The target is the transcriptional regulatory protein PrrA from Beijerinckia sp. L45.

Target sequence: MELIARIEALLRRPAESRETTLRVGPLELDLIGRTVKRGDRVIDLLPREFRLLEYMMQRSDQVLTRAMLLEEVWNYKFVPATNPVDVHMGRLRHKVDGPDDVPMIHNVRGAGFILRAGP

Starting minibinder sequence: QEEEEEQEEEVFEQIMMKIAKLKKQYIQFMRIIRKYKLTKGQKKLIFKQFKDAVAEFFEDILELLGQ

The two are predicted to dock like this:
Amino acid sequence: MELIARIEALLRRPAESRETTLRVGPLELDLIGRTVKRGDRVIDLLPREFRLLEYMMQRSDQVLTRAMLLEEVWNYKFVPATNPVDVHMGRLRHKVDGPDDVPMIHNVRGAGFILRAGP
Amino acid sequence: QEEEEEQEEEVFEQIMMKIAKLKKQYIQFMRIIRKYKLTKGQKKLIFKQFKDAVAEFFEDILELLGQ
Repeated sequence: MELIARIEALLRRPAESRETTLRVGPLELDLIGRTVKRGDRVIDLLPREFRLLEYMMQRSDQVLTRAMLLEEVWNYKFVPATNPVDVHMGRLRHKVDGPDDVPMIHNVRGAGFILRAGP
Repeated sequence: QEEEEEQEEEVFEQIMMKIAKLKKQYIQFMRIIRKYKLTKGQKKLIFKQFKDAVAEFFEDILELLGQ
């Protein structure tokens, strides 16, 4: 969602709106306020981490390749040497899947990554 | 050698696109600030949105430059 549209939505709406919230199991993401929680735990994400989670939640239960993530989250049409997908995925997974949580973000060997509510 | 030059061209193009996007976002943001009479709470929410866009821009630039 573009910045201007988010701001205009914030100016028109009550504090809460279910139409602008993504939910996958215990994970809730507010597209307008750009906030994330898992159950009662607020998750503080950096901007890129938020966009990565947003994309994955919109496509839950879908295997997402590194190429897809580079294009849709980074808007790159090339493969950079820095490997930003793996770096950011590691940071995101650490924040979303705590030590007592059932893992939601999984590496699919040879294919990419997937977000799902359960195993 | 040709692959290196092509990759450098792609990096440069991506940087220019990110700059153009941020400039557009700034213009739109300033238009809203001037258009509406905003409460203190609304200003905080809106400034947070733009602050996040600026942070994303710098993260993009650093990644594109291999940082």

Every structure and effect described here comes from computational prediction, and none has been measured.

## Candidate 1: positions 60 and 63

In the binder's second helix, Asp60 to Tyr and Glu63 to Tyr together are expected to reduce affinity. Two acids give way to aromatic rings, but neither this candidate nor the starting design docks reliably, so contacts cannot explain the difference. The starting design remains the incumbent, the best design so far.

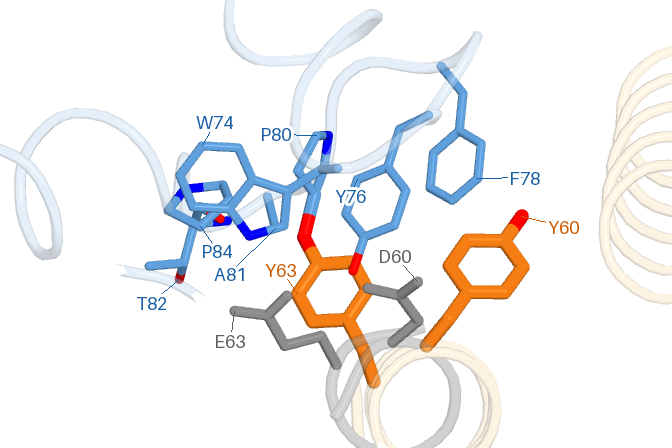
Asp60 to Tyr and Glu63 to Tyr are shown with target Tyr76, Phe78 and Thr82, with old side chains in gray, new ones in orange and target residues in blue. These views use one predicted model apiece and draw its polar contacts as dashes; the text follows the consensus of the predictions, so the two can differ.

## Candidate 2: positions 52 and 53

With Asp52 to Tyr and Ala53 to Leu, predicted binding is essentially unchanged. The substitutions add hydrophobic bulk to the second helix, yet the binder still has no well-defined position on the target. Neither is kept.

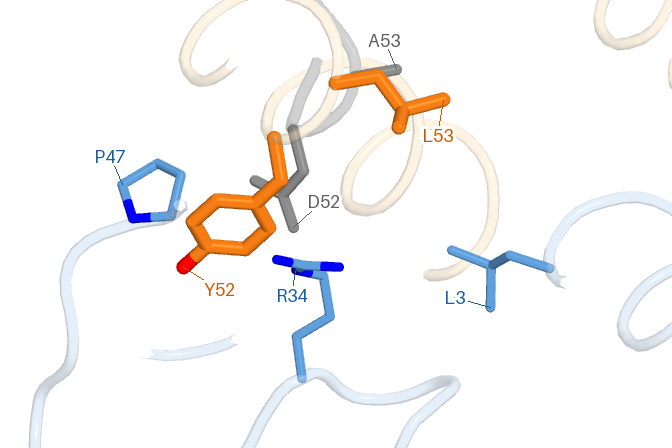
Asp52 to Tyr and Ala53 to Leu appear with target Leu3, Arg34 and Pro47.

## Candidate 3: position 10

Glu10 to Arg leaves predicted binding about where it was. This reverses a charge in an acidic stretch of the first helix, but docking stays uncertain and there are no dependable contacts to compare. Glu10 stays.

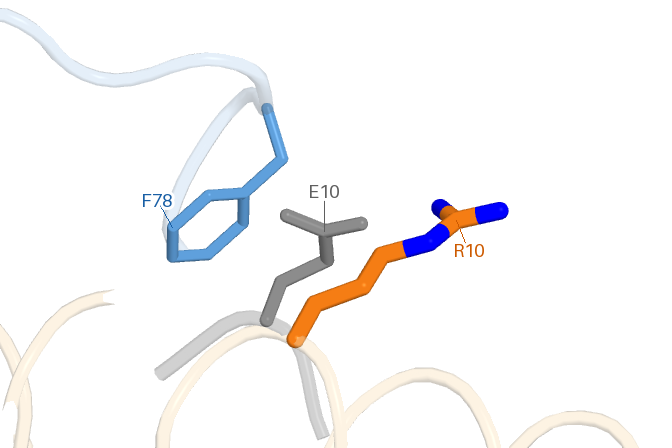
Glu10 to Arg is shown with target Phe78.

## Candidate 4: positions 14 and 25

Gln14 to Asn and Gln25 to Phe, both in the first helix, are expected to enhance affinity. The model now places the binder with confidence. The shorter amide of Asn14 hydrogen-bonds to the backbone of target Lys77 and rests against Phe78, both in a loop. Phe25 lies against Leu3 in the target's first helix, a natural pairing of nonpolar side chains.

Anchoring two separate patches may be what settles the binder, though the contribution of each substitution is unknown. This candidate becomes the incumbent.

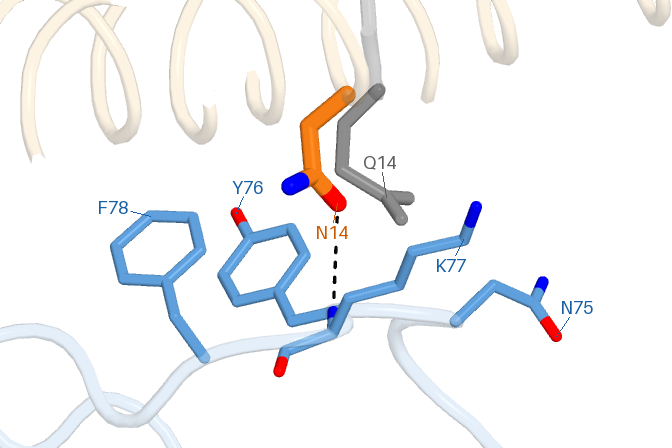
Gln14 to Asn is shown with target Tyr76, Lys77 and Phe78.

## Candidate 5: positions 10 and 56

A candidate with Glu10 to Leu and Glu56 to Ala is predicted to bind more weakly, and its placement becomes uncertain. In the incumbent, Glu10 lies against target Phe78, while Glu56 forms salt bridges with target Arg34, Arg48 and Arg51 and packs against Pro47. Alanine offers neither the charge nor much of the packing surface, which may matter, but position 10 could contribute too. Both substitutions are dropped.

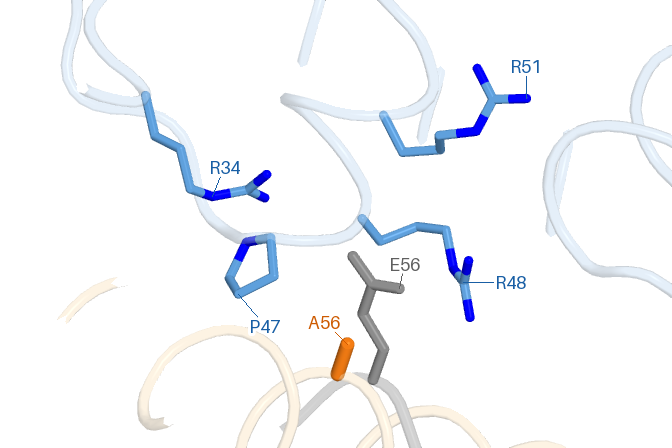
Glu56 to Ala appears with target Arg34, Pro47, Arg48 and Arg51.

## Candidate 6: position 18

Lys18 to Tyr is expected to reduce affinity sharply. From the first helix, the lysine hydrogen-bonds to the backbone of target Trp74 and lies along Tyr76. With tyrosine, the binder no longer docks reliably. The site probably needs a slender, flexible chain ending in a hydrogen-bond donor, which a rigid ring imitates poorly. Lys18 is retained.

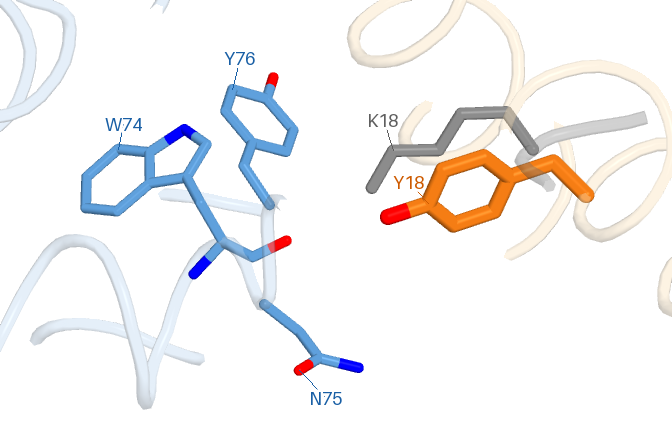
Lys18 to Tyr is shown with target Trp74, Asn75 and Tyr76.

## Candidate 7: position 46

Predicted binding is improved by Ile46 to Leu, in the second helix. Both isomers pack against target Ile7, and elsewhere binder Gln49 loses contact with target Leu3, as does binder Glu63 with target Pro84. These contacts do not explain the gain. Leucine's different branching or greater helix propensity might help. The incumbent now carries Leu46.

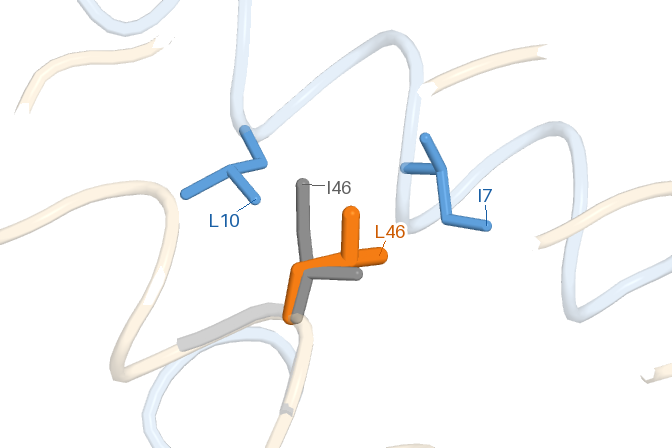
Ile46 to Leu is shown with target Ile7 and Leu10.

## Candidate 8: position 49

With Gln49 to Lys, the binder is predicted to bind far more weakly and has no settled orientation. The glutamine hydrogen-bonds to the backbone of target Leu31 and Ile32 and packs against Arg34. Its neutral amide can both donate and accept hydrogen bonds. Lysine only donates and would bring a positive charge near that arginine, so it is probably a poor match on both grounds. Gln49 stays.

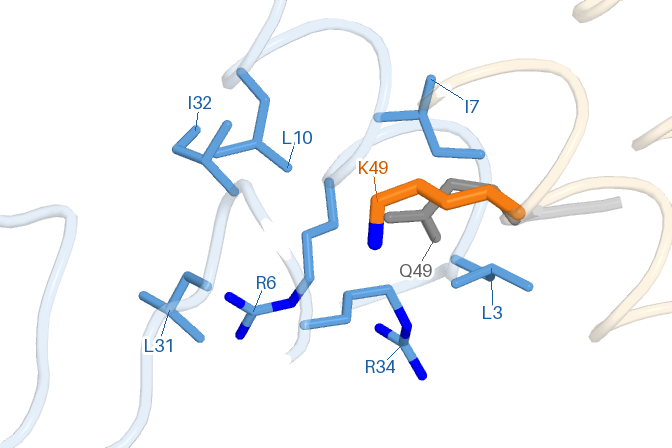
Gln49 to Lys appears with target Leu31, Ile32 and Arg34.

## Candidate 9: positions 59 and 64

Glu59 to Lys and Leu64 to Phe greatly reduce predicted binding, leaving no dependable model of the complex. In the incumbent, Glu59 forms a salt bridge with target Arg48 and a hydrogen bond with His88, while Leu64 packs against target Phe78. Lysine could turn attraction to the arginine into repulsion, and phenylalanine could crowd its site. The two effects cannot be separated, and neither substitution is kept.

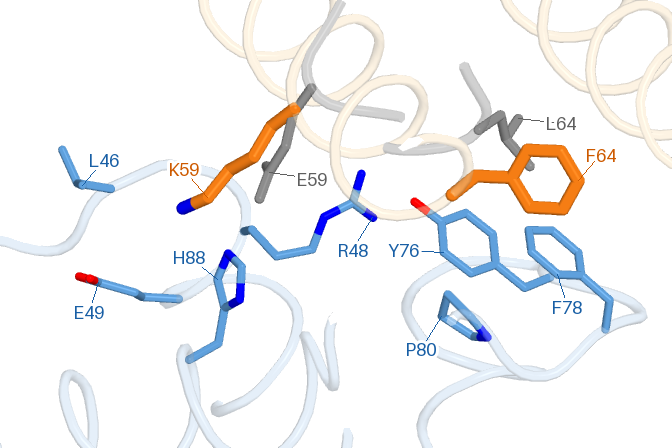
Glu59 to Lys and Leu64 to Phe are laid onto the earlier design's pose, with target Arg48, Phe78 and His88.

## Candidate 10: position 63

Glu63 to Ser is expected to reduce affinity. The glutamate packs against target Tyr76 and Thr82 and hydrogen-bonds to the latter, whereas serine only grazes them. Binder Gln49 regains contact with target Leu3, evidently without making up the loss. Serine seems too short to reach this loop, and the incumbent stands.

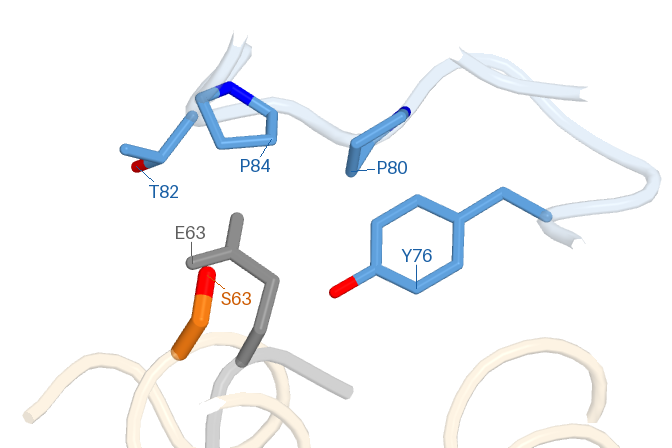
Glu63 to Ser is shown with target Tyr76, Pro80, Thr82 and Pro84.

## Candidate 11: positions 18, 25, 52 and 56

This candidate combines Lys18 to Glu, Phe25 to Met, Asp52 to Lys and Glu56 to Asp, and is predicted to bind much more weakly. Its docking is unreliable. Glu18 cannot replace the lysine as a donor to the backbone of target Trp74, and Met25 removes the ring that meets target Leu3. Lys52 reverses a charge paired with target Arg34, while Asp56 has less reach toward target Arg34 and Arg51. Any of these could contribute, and all are discarded.

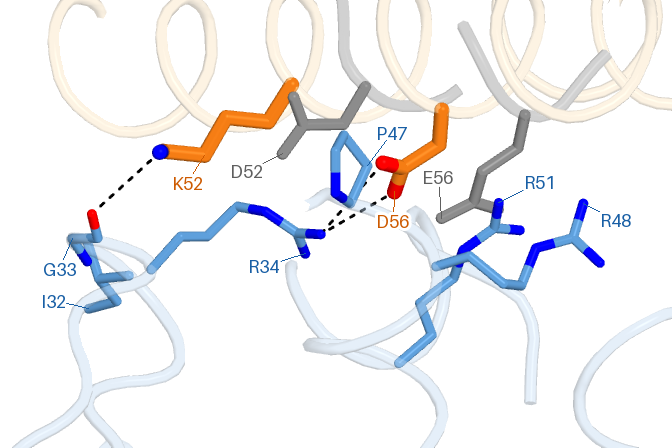
Glu56 to Asp and Asp52 to Lys appear with target Arg34, Pro47, Arg48 and Arg51.

## Candidate 12: position 56

Glu56 to Arg, on its own, is expected to reduce affinity substantially. The incumbent's glutamate pairs with target Arg34 and Arg51 and packs against Pro47 and Arg48. With arginine, the model cannot place the binder confidently. A large positive side chain among the target's arginines probably suffers repulsion and perhaps crowding. Glu56 remains in the incumbent.

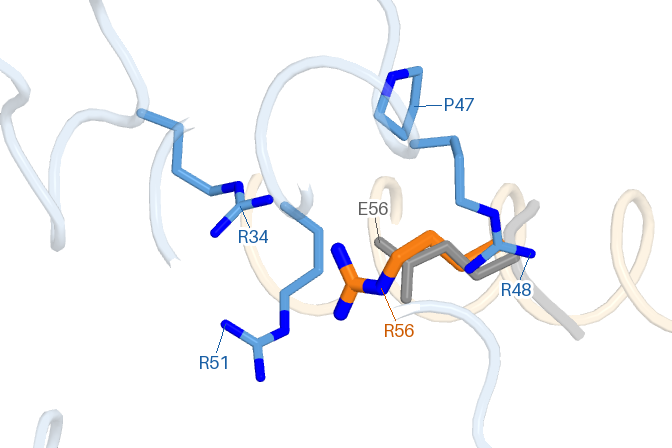
Glu56 to Arg is shown with target Arg34, Arg48 and Arg51.

## Candidate 13: positions 17, 36, 49 and 60

Predicted binding is greatly reduced by Met17 to Tyr, Tyr36 to Glu, Gln49 to Phe and Asp60 to Asn together, and the binder's position is again unresolved. In the incumbent, Met17 packs against target Lys77, and Tyr36, in the loop between the binder's helices, against target Leu11. Asp60 forms a salt bridge with target Arg48 and a hydrogen bond with Tyr76.

Asparagine gives up that charge, and the ring of Phe49 cannot make the glutamine's hydrogen bonds to the target backbone. Both are plausible costs, but no substitution is isolated and none is kept.

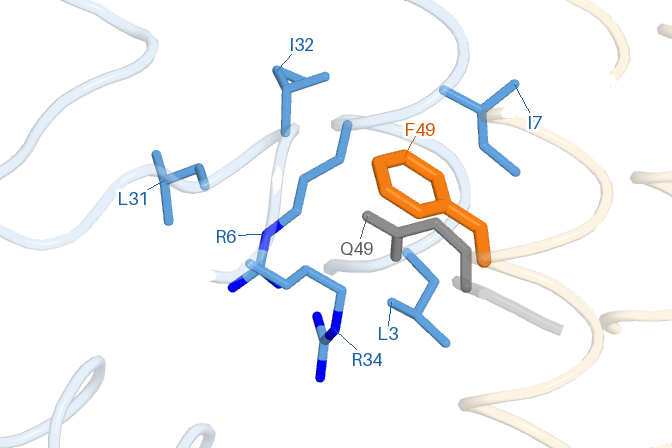
Gln49 to Phe is shown with target Leu31, Ile32 and Arg34.

## Candidate 14: positions 25, 28, 45 and 59

Phe25 to Tyr, Gln28 to Ala, Leu45 to Tyr and Glu59 to Lys give a design predicted to bind far more weakly, with no reliable docking. The tyrosines add hydroxyl groups where the incumbent has nonpolar packing, at position 25 against target Leu3 and at position 45 against target Ile32. Gln28 only brushes target Leu3 and Ile4. Lys59 is shared with candidate 9, which makes the charge reversal beside target Arg48 a suspect without proving it responsible. The incumbent is unchanged.

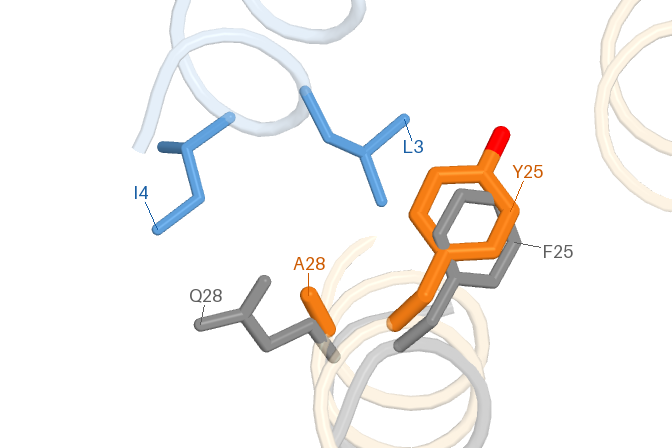
Phe25 to Tyr and Gln28 to Ala are laid onto the earlier design's pose, with target Leu3 and Ile4.

## Candidate 15: positions 7 and 63

Gln7 to Tyr and Glu63 to His are expected to enhance affinity greatly. Where Gln7 scarcely reaches target Phe78, Tyr7 packs against it and hydrogen-bonds to the backbone of target Ala81. Glu63 already contacts target Tyr76 and Thr82, but His63 hydrogen-bonds to both and extends the packing to Pro80 and Pro84. Nearby, binder Leu64 gains contact with target Tyr76, and binder Gln67 gains hydrogen bonds to target Thr82.

Rings with polar groups seem to suit this loop, which offers flat nonpolar surfaces beside exposed backbone. That is no blanket rule, since Tyr63 brought no predicted benefit in candidate 1, albeit with another substitution and an undocked parent. The pair shares the credit and enters the incumbent.

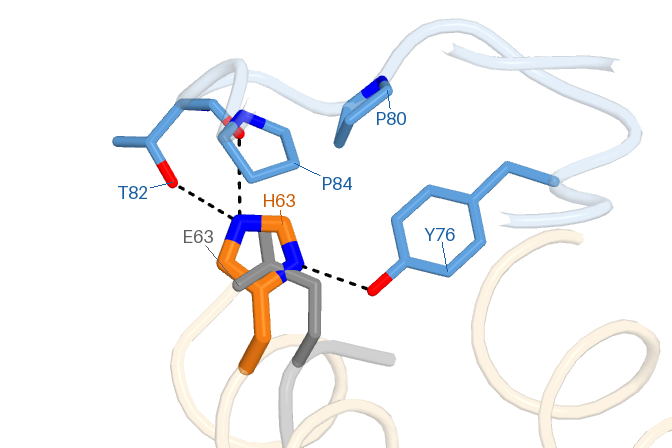
Glu63 to His appears with target Tyr76, Pro80, Thr82 and Pro84.

## Candidate 16: positions 28, 52, 53 and 56

With Gln28 to Leu, Asp52 to Ala, Ala53 to Glu and Glu56 to Leu, predicted binding is improved. Leu28 keeps the contact with target Ile4 and makes it nonpolar. Glu53 reaches target Leu3, where alanine had no consistent partner. Ala52 still touches target Arg34 but gives up the salt bridge and the contact with Pro47. Leu56 also gives up its salt bridges, while keeping the packing against target Pro47 and Arg48 and a main-chain hydrogen bond to Arg48.

Elsewhere, binder Ile32 trades contact with target Ile4 for Leu11, binder Lys48 hydrogen-bonds to the backbone of target Gly33, and binder Glu59 packs against target Arg48.

The salt bridges from positions 52 and 56 are therefore dispensable in this combination. Burying a charge costs hydration, so nonpolar packing may be a fair exchange, although no single substitution can claim the gain. All four join the incumbent.

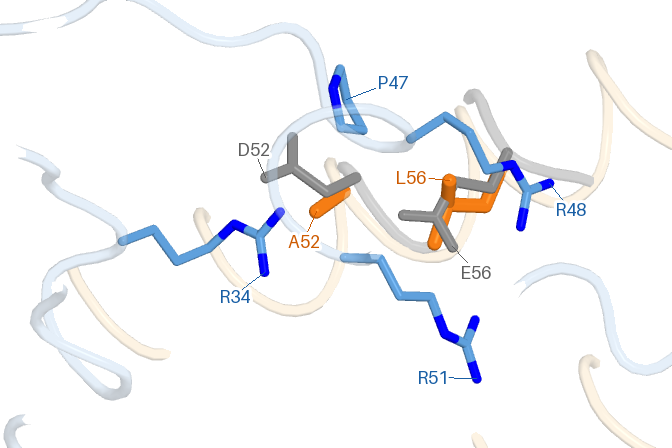
Glu56 to Leu and Asp52 to Ala are shown with target Arg34, Pro47, Arg48 and Arg51.

## Candidate 17: positions 53 and 56

Glu53 to Leu and Leu56 to Phe are expected to reduce affinity markedly. Leu53 makes only glancing contact with target Leu3, and binder Leu46 loses its packing against target Ile7. Phe56 keeps the leucine's contacts and adds target Arg51, while binder Lys21 is no longer close to that like-charged arginine. Those last changes look favorable, so the contacts explain the result only partly. The larger ring may displace the helix from the target's hydrophobic patch, though position 53 could also be responsible. Neither substitution is kept.

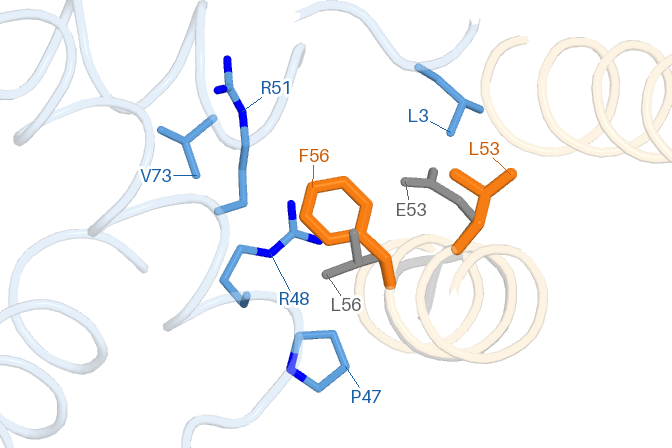
Leu56 to Phe and Glu53 to Leu appear with target Leu3, Pro47, Arg48 and Arg51.

## Candidate 18: positions 36 and 59

Tyr36 to Gln and Glu59 to Gln leave predicted binding roughly unchanged. Gln36 loses the packing against target Leu11, and binder Ile32 loses contact with target Ile7. Gln59 trades the salt bridge with target Arg48 for a hydrogen bond and keeps the bond to His88. Unless the effects cancel, the ring at position 36 is dispensable and a neutral polar group suffices at position 59. The incumbent is retained.

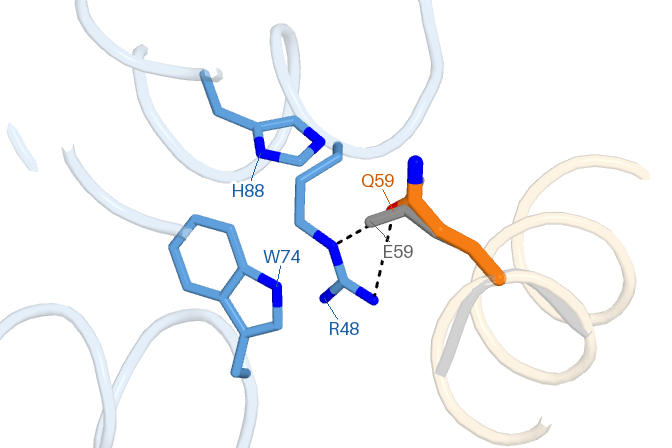
Glu59 to Gln is shown with target Arg48, Trp74 and His88.

## What the predictions favor

The best design is candidate 16, which docks confidently and is predicted to bind far more tightly than the start. It carries Tyr7, Asn14, Phe25, Leu28, Leu46, Ala52, Glu53, Leu56 and His63.

Final sequence: QEEEEEYEEEVFENIMMKIAKLKKFYILFMRIIRKYKLTKGQKKLLFKQFKAEVALFFEDILHLLGQ

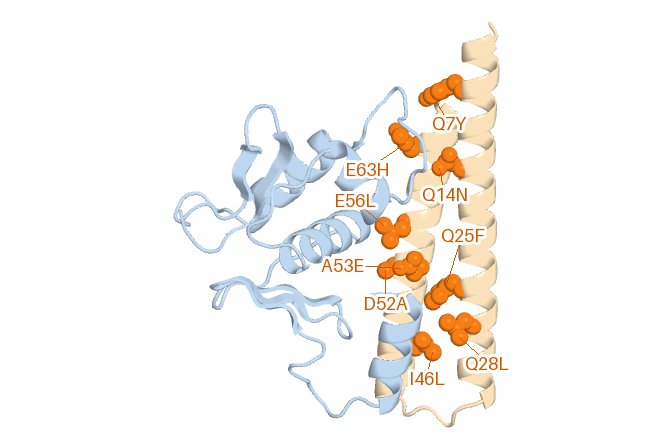
The whole final complex is shown with the target in pale blue, the binder in pale orange and side chains that differ from the start as orange spheres.

Against the target's Leu3, Ile4, Ile7, Leu10 and Leu11, the predictions favor a largely nonpolar face, supplied by binder Phe25, Leu28, Ile32, Leu45 and Leu46, with Glu53 also touching the patch. Beside it, binder position 49 appears to need a neutral amide that can hydrogen-bond to the backbone of target Leu31 and Ile32.

Along the target's stretch from Trp74 to Pro84, they favor side chains that both pack and hydrogen-bond: binder Tyr7, Asn14, Lys18 and His63. Single substitutions argue against tyrosine at position 18 and a side chain as short as serine at position 63.

Near target Arg34, Arg48 and Arg51, charge pairing is only part of the answer. The best design uses a small residue at binder position 52, a medium-sized nonpolar one at 56, and acids at 59 and 60, with glutamine apparently tolerated at 59. Phenylalanine at 56 is suspect, though never tested alone. Above all, the predictions favor avoiding new positive charges beside these arginines, most clearly at binder positions 49 and 56 and possibly at 52 and 59.